Side-chain swaps in a nanobody against a rhodanese domain protein

The starting design is a 117-residue nanobody (VHH), modelled against a rhodanese domain-containing protein from Flavobacteriaceae.

Target sequence: MKPIYLGVFLVLLMSCSTFYQDHVTLLEAPEFQKQISESDALQLIDVRTLKEFKEGAITGAVNMNLNDDDFQKQLATLDKEKPVYVYCRTGIRSKDATIIMAENGFEEIYELSGGYRSYKKD

Starting nanobody: DVQLVESGGGVVQPGGSLRLSCVASGYAVSDLIMGWYRQAPGKEREKVAHILRDGGANYADSAKGRFTISRDESKNTVYLQMNSLRPEDTAAYYCRALDVDSLAEYWGQGTLVTVSS

Folding the sequences together gives this model.
Amino acid sequence: MKPIYLGVFLVLLMSCSTFYQDHVTLLEAPEFQKQISESDALQLIDVRTLKEFKEGAITGAVNMNLNDDDFQKQLATLDKEKPVYVYCRTGIRSKDATIIMAENGFEEIYELSGGYRSYKKD
Amino acid sequence: DVQLVESGGGVVQPGGSLRLSCVASGYAVSDLIMGWYRQAPGKEREKVAHILRDGGANYADSAKGRFTISRDESKNTVYLQMNSLRPEDTAAYYCRALDVDSLAEYWGQGTLVTVSS
């Protein structure tokens, strides 16, 4: 009977920042492009305005404007257990979006560093 | 360090209005994700609204159409305008600030809202 080596089970309680870091990865444009091109069931989210989206967007993106009243409700249409790829114009809005997504239970989030501007120049 | 001070709570009749204020110090409110949360007796704390760094606002279903979050950068203050109040809106209301770079979370002490007939 193994009694005394049950081990000290250290339950490491994750802080908000540790939880975010475990679930959100910032990708540079080349790696972002590579990963979305290899995805079978791509969840690529453009959090810019509809106007911005119509003027040019990454192929395969679905527009979910971060500033719409129902943005969080729209997230419910996504599979939170599968990767989600998110971008905006420059990265400011998408950073906020990744925080909201992590708080809403998304387990694997990829953010495009530098946003659509960076992707286009690639 | 961010410090948050809420005010504006009180006792009102159903159908009434209140405006909650959250004065922030230490950081500009436009550099933070700001939000209002509430906790009714015996219930878990729930989000009511948030306002993002670019000004985009979102609301819980229970608040849509009745509550408005806004901010005044000149006073470094975030507001929650609450209209058409109902008894189920009775709760302690808390201001929350999130620093997106450090992911540090700050809470105010809360302000009580009581809606009773």

Numbering runs sequentially along each chain, with no antibody scheme. The nanobody sits across a helical face of the target and a neighbouring loop. Its Ile33 (CDR1) and Leu98, Val100 and Leu103 (CDR3) gather around target Ile99, while CDR2 reaches the loop at target Leu66 to Asp68. Binder Arg53 forms a salt bridge with target Asp96, and binder Lys47 and Arg96 pair with target Glu103.

All structures and outcomes here come from computed predictions of the interface, and none is measured. Each design makes swaps in the baseline, meaning the best nanobody so far.

1. Ile33His/Asp54Glu changes a CDR1 residue resting on target Asp96 and Ile99, and a CDR2 residue hydrogen-bonded to target Asn67. For this pair, predicted binding is far lower than the baseline's. No reliable pose emerges. A polar ring may suit Ile33's spot poorly, or the longer acid may overshoot its partner.

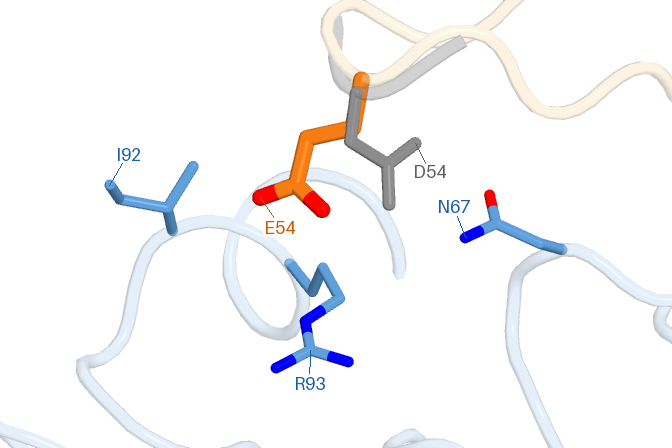
Asp54Glu near target Asn67, Ile92 and Arg93, with the old side chain gray, the new one orange and target residues blue. Here and below, any dashes link polar atoms that lie close in one sampled model; the text follows the consensus of the predictions, so the two can differ.

2. Gly56Asp/Leu98Met alters a CDR2 glycine that grazes target Asn67 and a CDR3 leucine lying against target Ile99. As for these swaps, the nanobody ends up binding much worse in the prediction. Its placement is uncertain, perhaps because aspartate crowds the loop or flexible methionine packs less snugly.

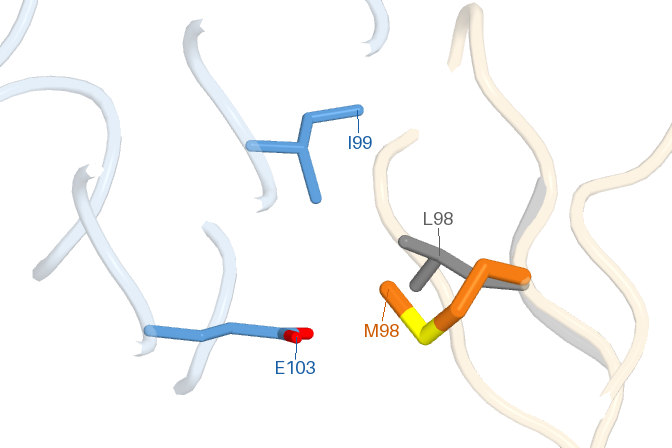
Leu98Met, overlaid on the earlier pose, beside target Ile99 and Glu103.

3. Tyr59Met replaces a CDR2 tyrosine that only brushes target Asp69. Following this swap, the target is expected to be bound better than by the baseline, so Met59 is carried forward. The methionine has no consistent contact with the target, which leaves the gain unexplained.

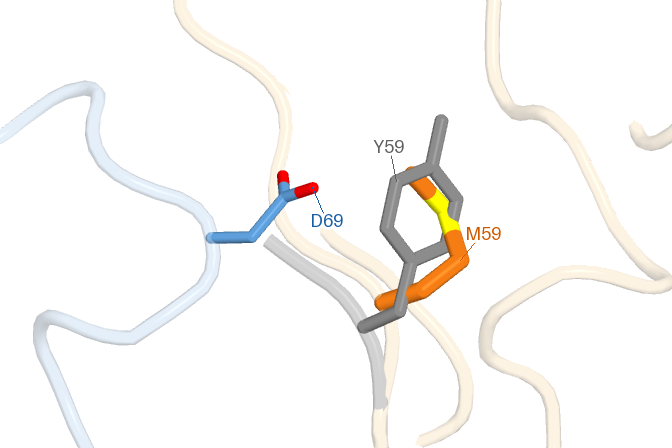
Tyr59Met next to target Asp69.

4. Met34His/Leu52Phe/Ala104Asn makes one swap in each CDR. Binder Leu52 lies against target Leu66 and Ile100, while the other two have no steady target partner. With these swaps, the modelled complex seems far more tightly bound, and all three join the baseline. Phe52 covers target Leu66, Asp96 and Ile100, whereas His34 and Asn104 make no lasting contact. Nearby, binder Asp54 now leans on target Arg93, Asn58 hydrogen-bonds to the backbone of target Leu66, and Met59's backbone bonds to target Asp69, although binder His50 leaves target Ile100. The larger ring plausibly fills a hydrophobic patch and settles CDR2, but this design cannot apportion the credit.

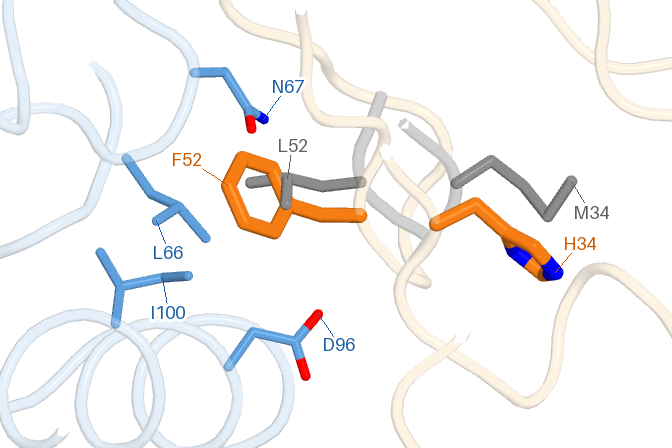
Leu52Phe and Met34His, with target Leu66, Asn67, Asp96 and Ile100.

5. Val100Leu/Leu103Asn changes CDR3, where Val100 meets target Lys95 and Ile99, and Leu103 meets target Ser17, Tyr20 and Ile99. This variant's computed binding is much weaker than the baseline's. It has no dependable pose. Extra bulk at 100 or a polar amide at 103 could disturb the packing around target Ile99.

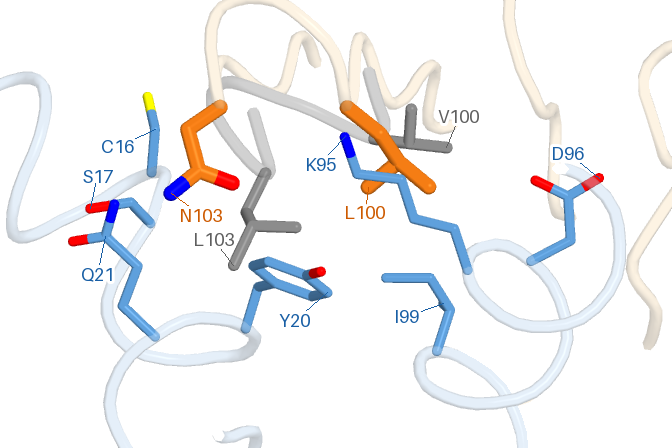
Leu103Asn and Val100Leu among target Ser17, Tyr20, Lys95 and Ile99.

6. Here Ile33Phe/Arg53Lys is examined. Binder Ile33 touches target Asp96, and Arg53 holds that same aspartate through a salt bridge and a backbone hydrogen bond while also bonding to the backbone of target Ile92. Predicted binding is greatly diminished, with no clear placement. Lysine keeps the charge but may miss arginine's reach and spread of hydrogen bond donors, and phenylalanine may be too large.

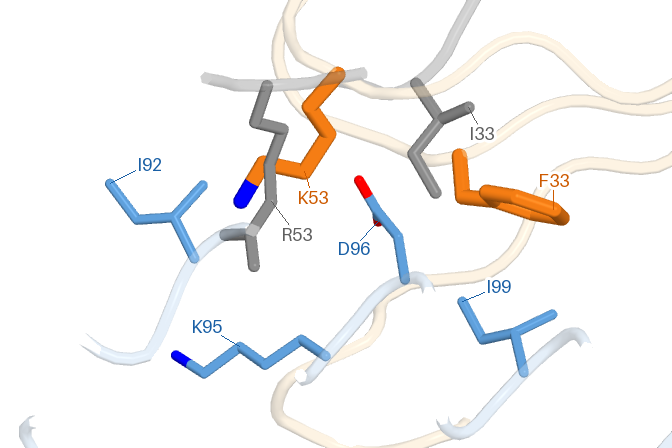
Arg53Lys and Ile33Phe facing target Ile92, Lys95, Asp96 and Ile99.

7. Asp101Phe/Leu103Pro returns to CDR3. Asp101's backbone hydrogen-bonds to target Gln21, and Leu103 sits against target Ser17, Tyr20 and Ile99. For this pair, predicted binding is higher, and both swaps enter the baseline. Pro103 now rests on target Phe19, and Phe101 skims target Phe19 and Lys95. These modest contacts hardly explain the gain, especially as binder Lys64 also comes near the like-charged target Lys73. Proline may stiffen the loop usefully, though neither swap is tested alone.

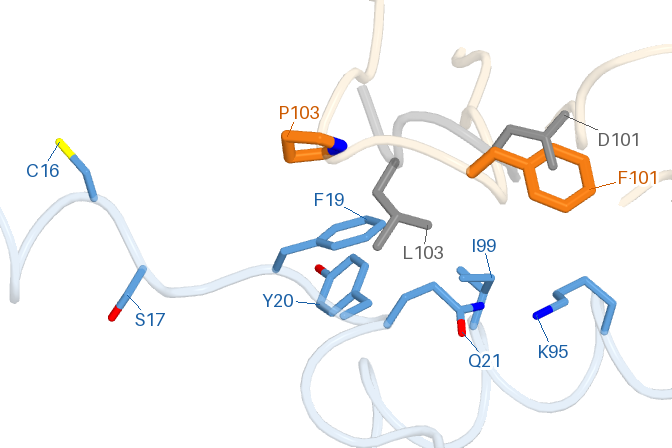
Leu103Pro and Asp101Phe near target Phe19, Tyr20, Gln21, Lys95 and Ile99.

8. Ile33His/Gly56Leu replaces the isoleucine lying on target Asp96 and Ile99 and the glycine beside target Asn67. As for this combination, the nanobody is predicted to end up binding far worse. No trustworthy pose is found. His33 is shared with design 1, which casts suspicion on it, but leucine could just as well overcrowd position 56.

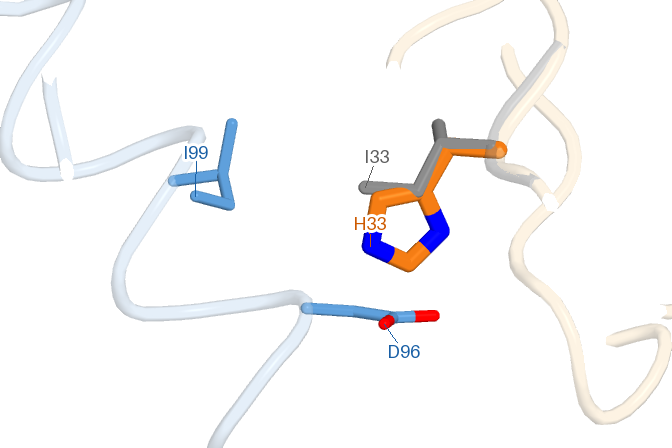
Ile33His, overlaid on the earlier pose, with target Asp96 and Ile99.

9. Phe52Leu restores the original residue where the ring spans target Leu66, Asp96 and Ile100. Following this reversal, the target is expected to be bound far worse than by the baseline. The nanobody loses its defined pose, so Phe52 matters in its own right, probably through its broad hydrophobic face. Leucine does support a pose in the starting design, which suggests that dependence on the ring varies with the surrounding sequence.

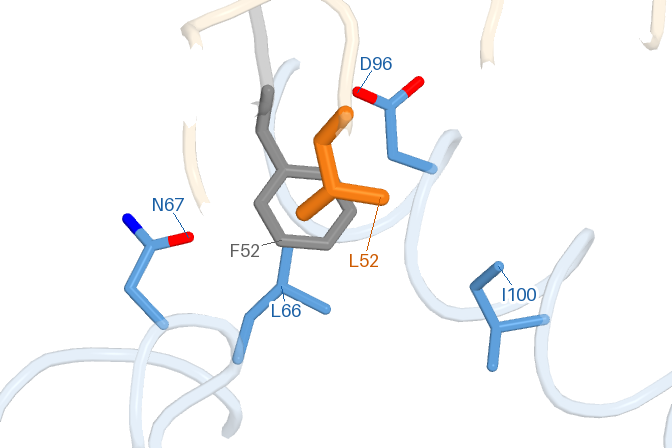
Phe52Leu against target Leu66, Asn67, Asp96 and Ile100.

10. Phe52Ile/Arg53Ala changes adjacent CDR2 residues, the ring over target Leu66 and Ile100 and the arginine paired with target Asp96. With both swaps, the modelled complex seems much more loosely bound. Its geometry is unresolved. Isoleucine offers less surface and alanine cannot form a salt bridge, so both may contribute.

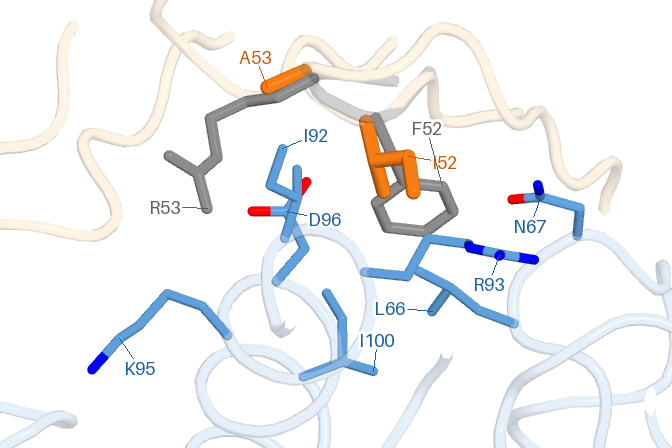
Phe52Ile and Arg53Ala on the earlier pose, with target Leu66, Ile92, Asp96 and Ile100.

11. Ile33Trp/Asp54Trp puts tryptophans where Ile33 meets target Asp96 and Ile99, and where Asp54 engages target Asn67 and Arg93. This variant's predicted binding is far weaker than the baseline's. No convincing arrangement appears. The big rings may not fit, and the binder also gives up an acid beside a positively charged target residue.

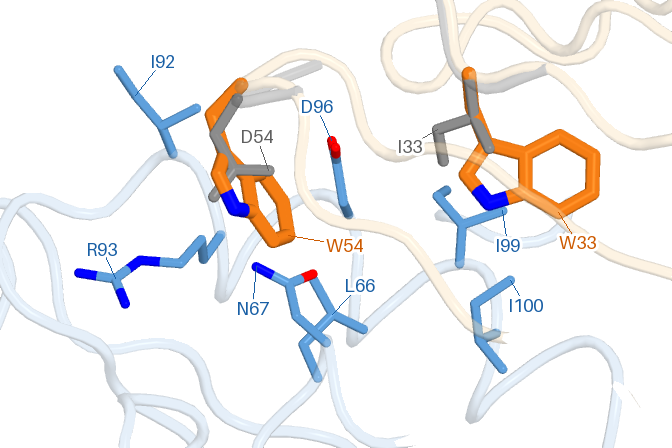
Ile33Trp and Asp54Trp on the earlier pose, with target Asn67, Arg93, Asp96 and Ile99.

12. Here the swap is Arg96Tyr, at the CDR3 arginine that pairs with target Glu103. Computed binding is sharply diminished by it, and the pose becomes uncertain. Tyrosine can donate a hydrogen bond but has no positive charge, so the missing salt bridge is the likely cause.

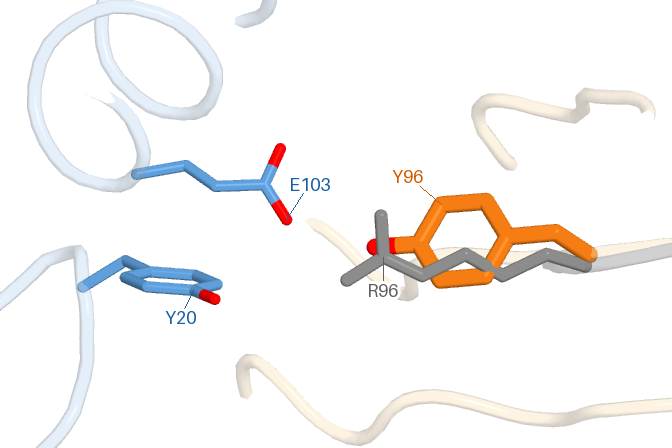
Arg96Tyr, overlaid on the earlier pose, near target Tyr20 and Glu103.

13. Ala57Leu/Arg96Ile changes that same partner of target Glu103, plus a CDR2 alanine in light contact with target Asn67 and Asp68. For these swaps, predicted binding is much lower. The nanobody cannot be placed reliably. Losing the charge could be enough, as design 12 suggests, so little can be said about Leu57.

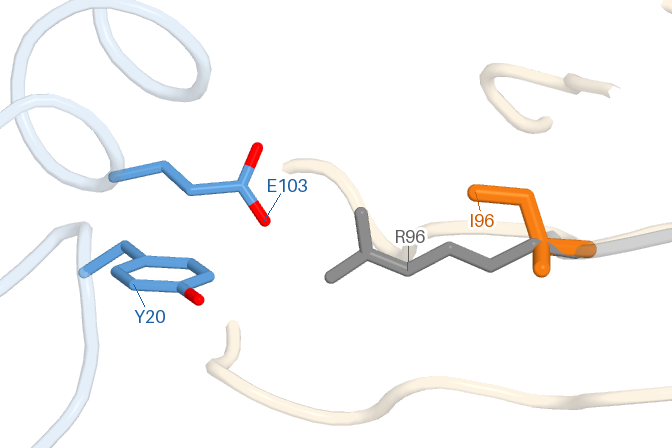
Arg96Ile on the earlier pose, beside target Tyr20 and Glu103.

14. Phe52Arg/Gly56Asn/Pro103Met replaces the ring on target Leu66, Asp96 and Ile100, the glycine by target Asn67, and the proline on target Phe19. As for this trio, the nanobody ends up binding far worse in the model, without a settled pose. A charge on the largely hydrophobic patch is a reasonable suspect, though replacing glycine and proline could also reshape both loops.

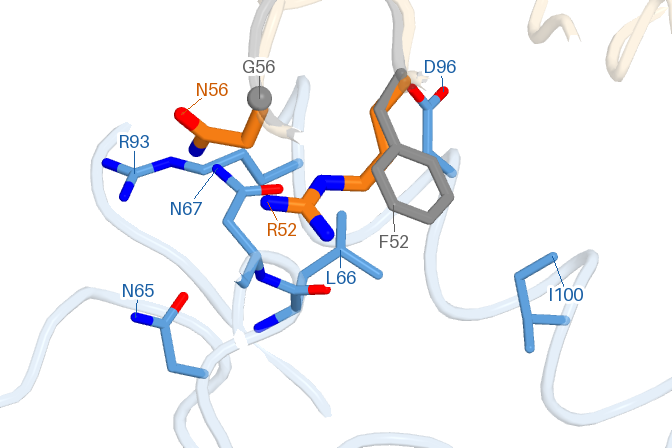
Phe52Arg and Gly56Asn on the earlier pose, with target Leu66, Asn67, Asp96 and Ile100.

15. Phe52Leu/Met59Tyr/Ser102Pro combines two reversals with a CDR3 proline. Phe52 covers target Leu66, Asp96 and Ile100, Met59 lies against target Asp69 and bonds to it through the backbone, and Ser102 grazes target Phe19. Following these swaps, the target is expected to be bound much worse than by the baseline. No firm pose results. Phe52Leu does this alone in design 9, so the other two cannot be judged.

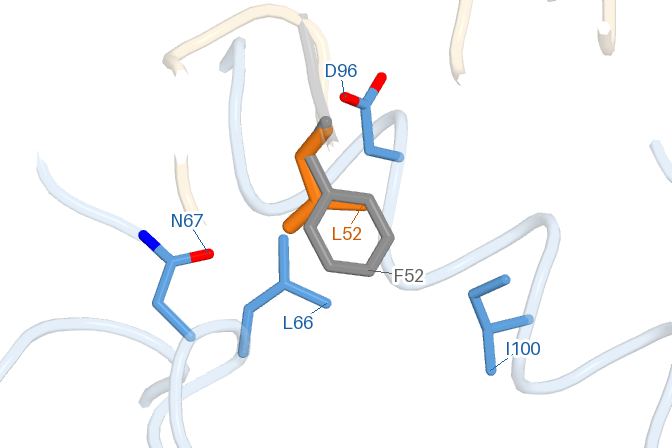
Phe52Leu, overlaid on the earlier pose, with target Leu66, Asn67, Asp96 and Ile100.

16. Gly56Val adds a branched side chain where CDR2 just reaches target Asn67. With this swap, the predicted complex seems far more loosely bound. Its arrangement is unclear. Glycine probably allows a tight approach or a backbone turn that valine cannot, which would also fit the designs carrying aspartate, leucine or asparagine here.

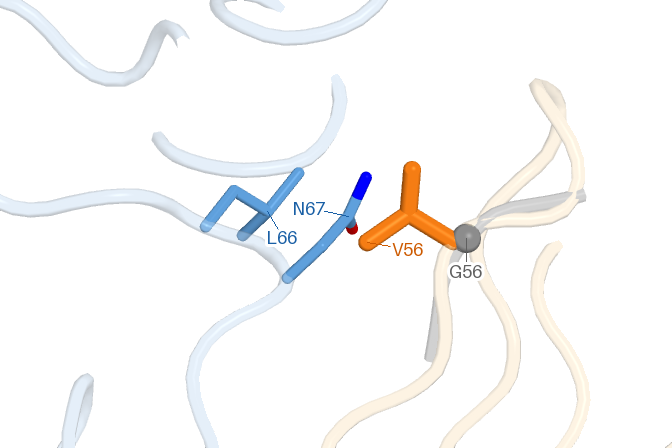
Gly56Val on the earlier pose, next to target Leu66 and Asn67.

17. Ile33Ala shortens the CDR1 side chain resting on target Asp96 and Ile99. This variant's computed binding is weaker than the baseline's, a smaller drop than in the other designs that change position 33. The pose survives, but Ala33 only brushes target Asp96 and no longer reaches target Ile99. Binder Arg53 gains packing against target Ile92, apparently too little to repay the lost hydrophobic contact.

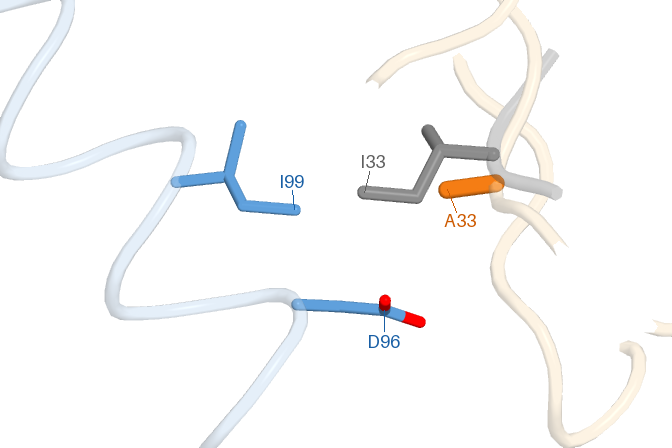
Ile33Ala beside target Asp96 and Ile99.

18. Here Arg53Tyr is examined, at the arginine that bonds to target Asp96 and the backbone of target Ile92. Predicted binding is severely diminished by it, and no credible pose remains. A neutral ring presumably cannot reproduce arginine's combination of charge and hydrogen bonding.

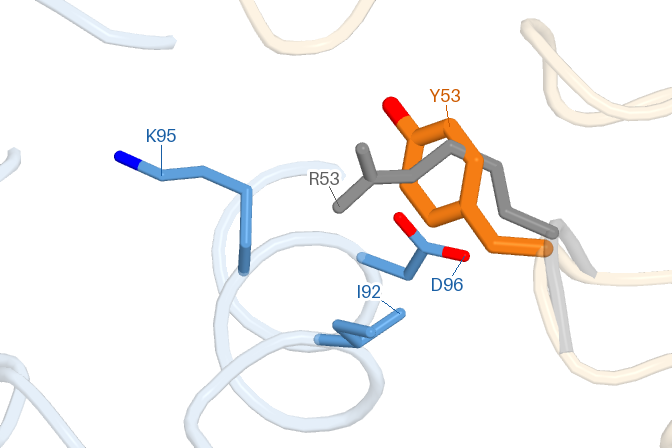
Arg53Tyr on the earlier pose, facing target Ile92, Lys95 and Asp96.

19. Arg53Ile/Ala57Tyr changes the same partner of target Asp96 and Ile92, along with the alanine skimming target Asn67 and Asp68. For this pair, predicted binding is far lower, with no well-defined complex. Tyr57 may add crowding, but the loss of arginine's polar network would fit every replacement tried at 53.

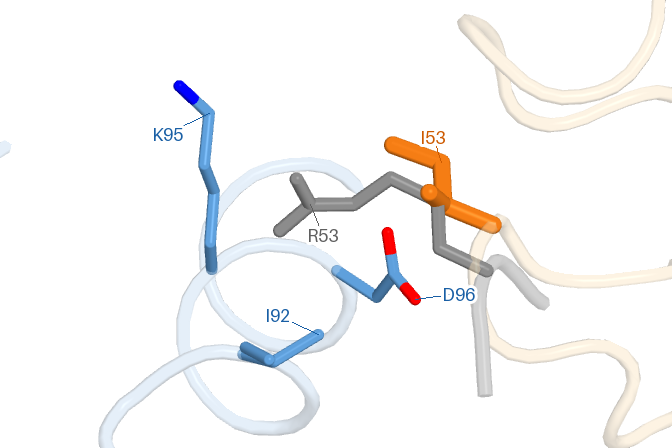
Arg53Ile near target Ile92, Lys95 and Asp96.

The best overall is design 7, which carries Met34His/Leu52Phe/Tyr59Met/Asp101Phe/Leu103Pro/Ala104Asn. Its interface is confidently modelled, and its predicted binding is far better than the starting nanobody's.

Final nanobody: DVQLVESGGGVVQPGGSLRLSCVASGYAVSDLIHGWYRQAPGKEREKVAHIFRDGGANMADSAKGRFTISRDESKNTVYLQMNSLRPEDTAAYYCRALDVFSPNEYWGQGTLVTVSS

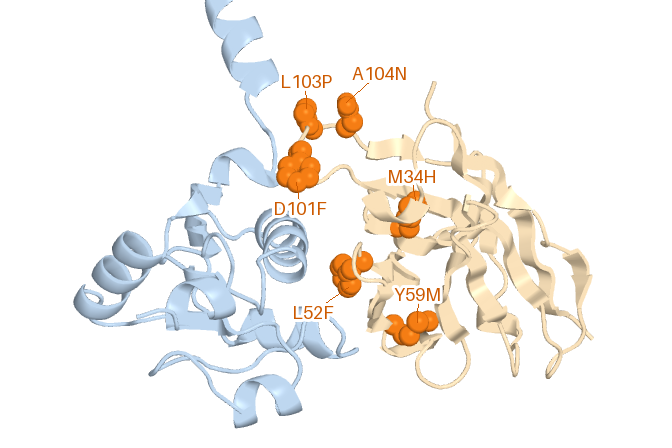
The whole final complex, with the target pale blue, the binder pale orange and side chains that differ from the start as orange spheres.

Against this target, the predictions favor hydrophobic packing flanked by salt bridges. The clearest preferences, each backed by a single swap, are phenylalanine at binder position 52 over target Leu66 and Ile100, arginine at 53 for target Asp96 and the Ile92 backbone, and arginine at 96 for target Glu103. Single swaps also favor a mid-sized aliphatic side chain, isoleucine, at binder position 33 against target Ile99, and glycine at 56 despite its minimal contact.

Methionine is favored over tyrosine at binder position 59, for unclear reasons. Binder Phe101 and Pro103 are supported only as a pair, and His34 and Asn104 only alongside Phe52. Binder Asp54, beside target Asn67 and Arg93, and the aliphatic Leu98 and Val100, on target Ile99, look worth keeping, though none is varied alone.

The predictions argue against removing either arginine's charge, shrinking the hydrophobic side chains at 33 or 52, and adding bulk at 56. Rings at 33 and lysine at 53 also look unpromising, although that evidence comes only from combined swaps.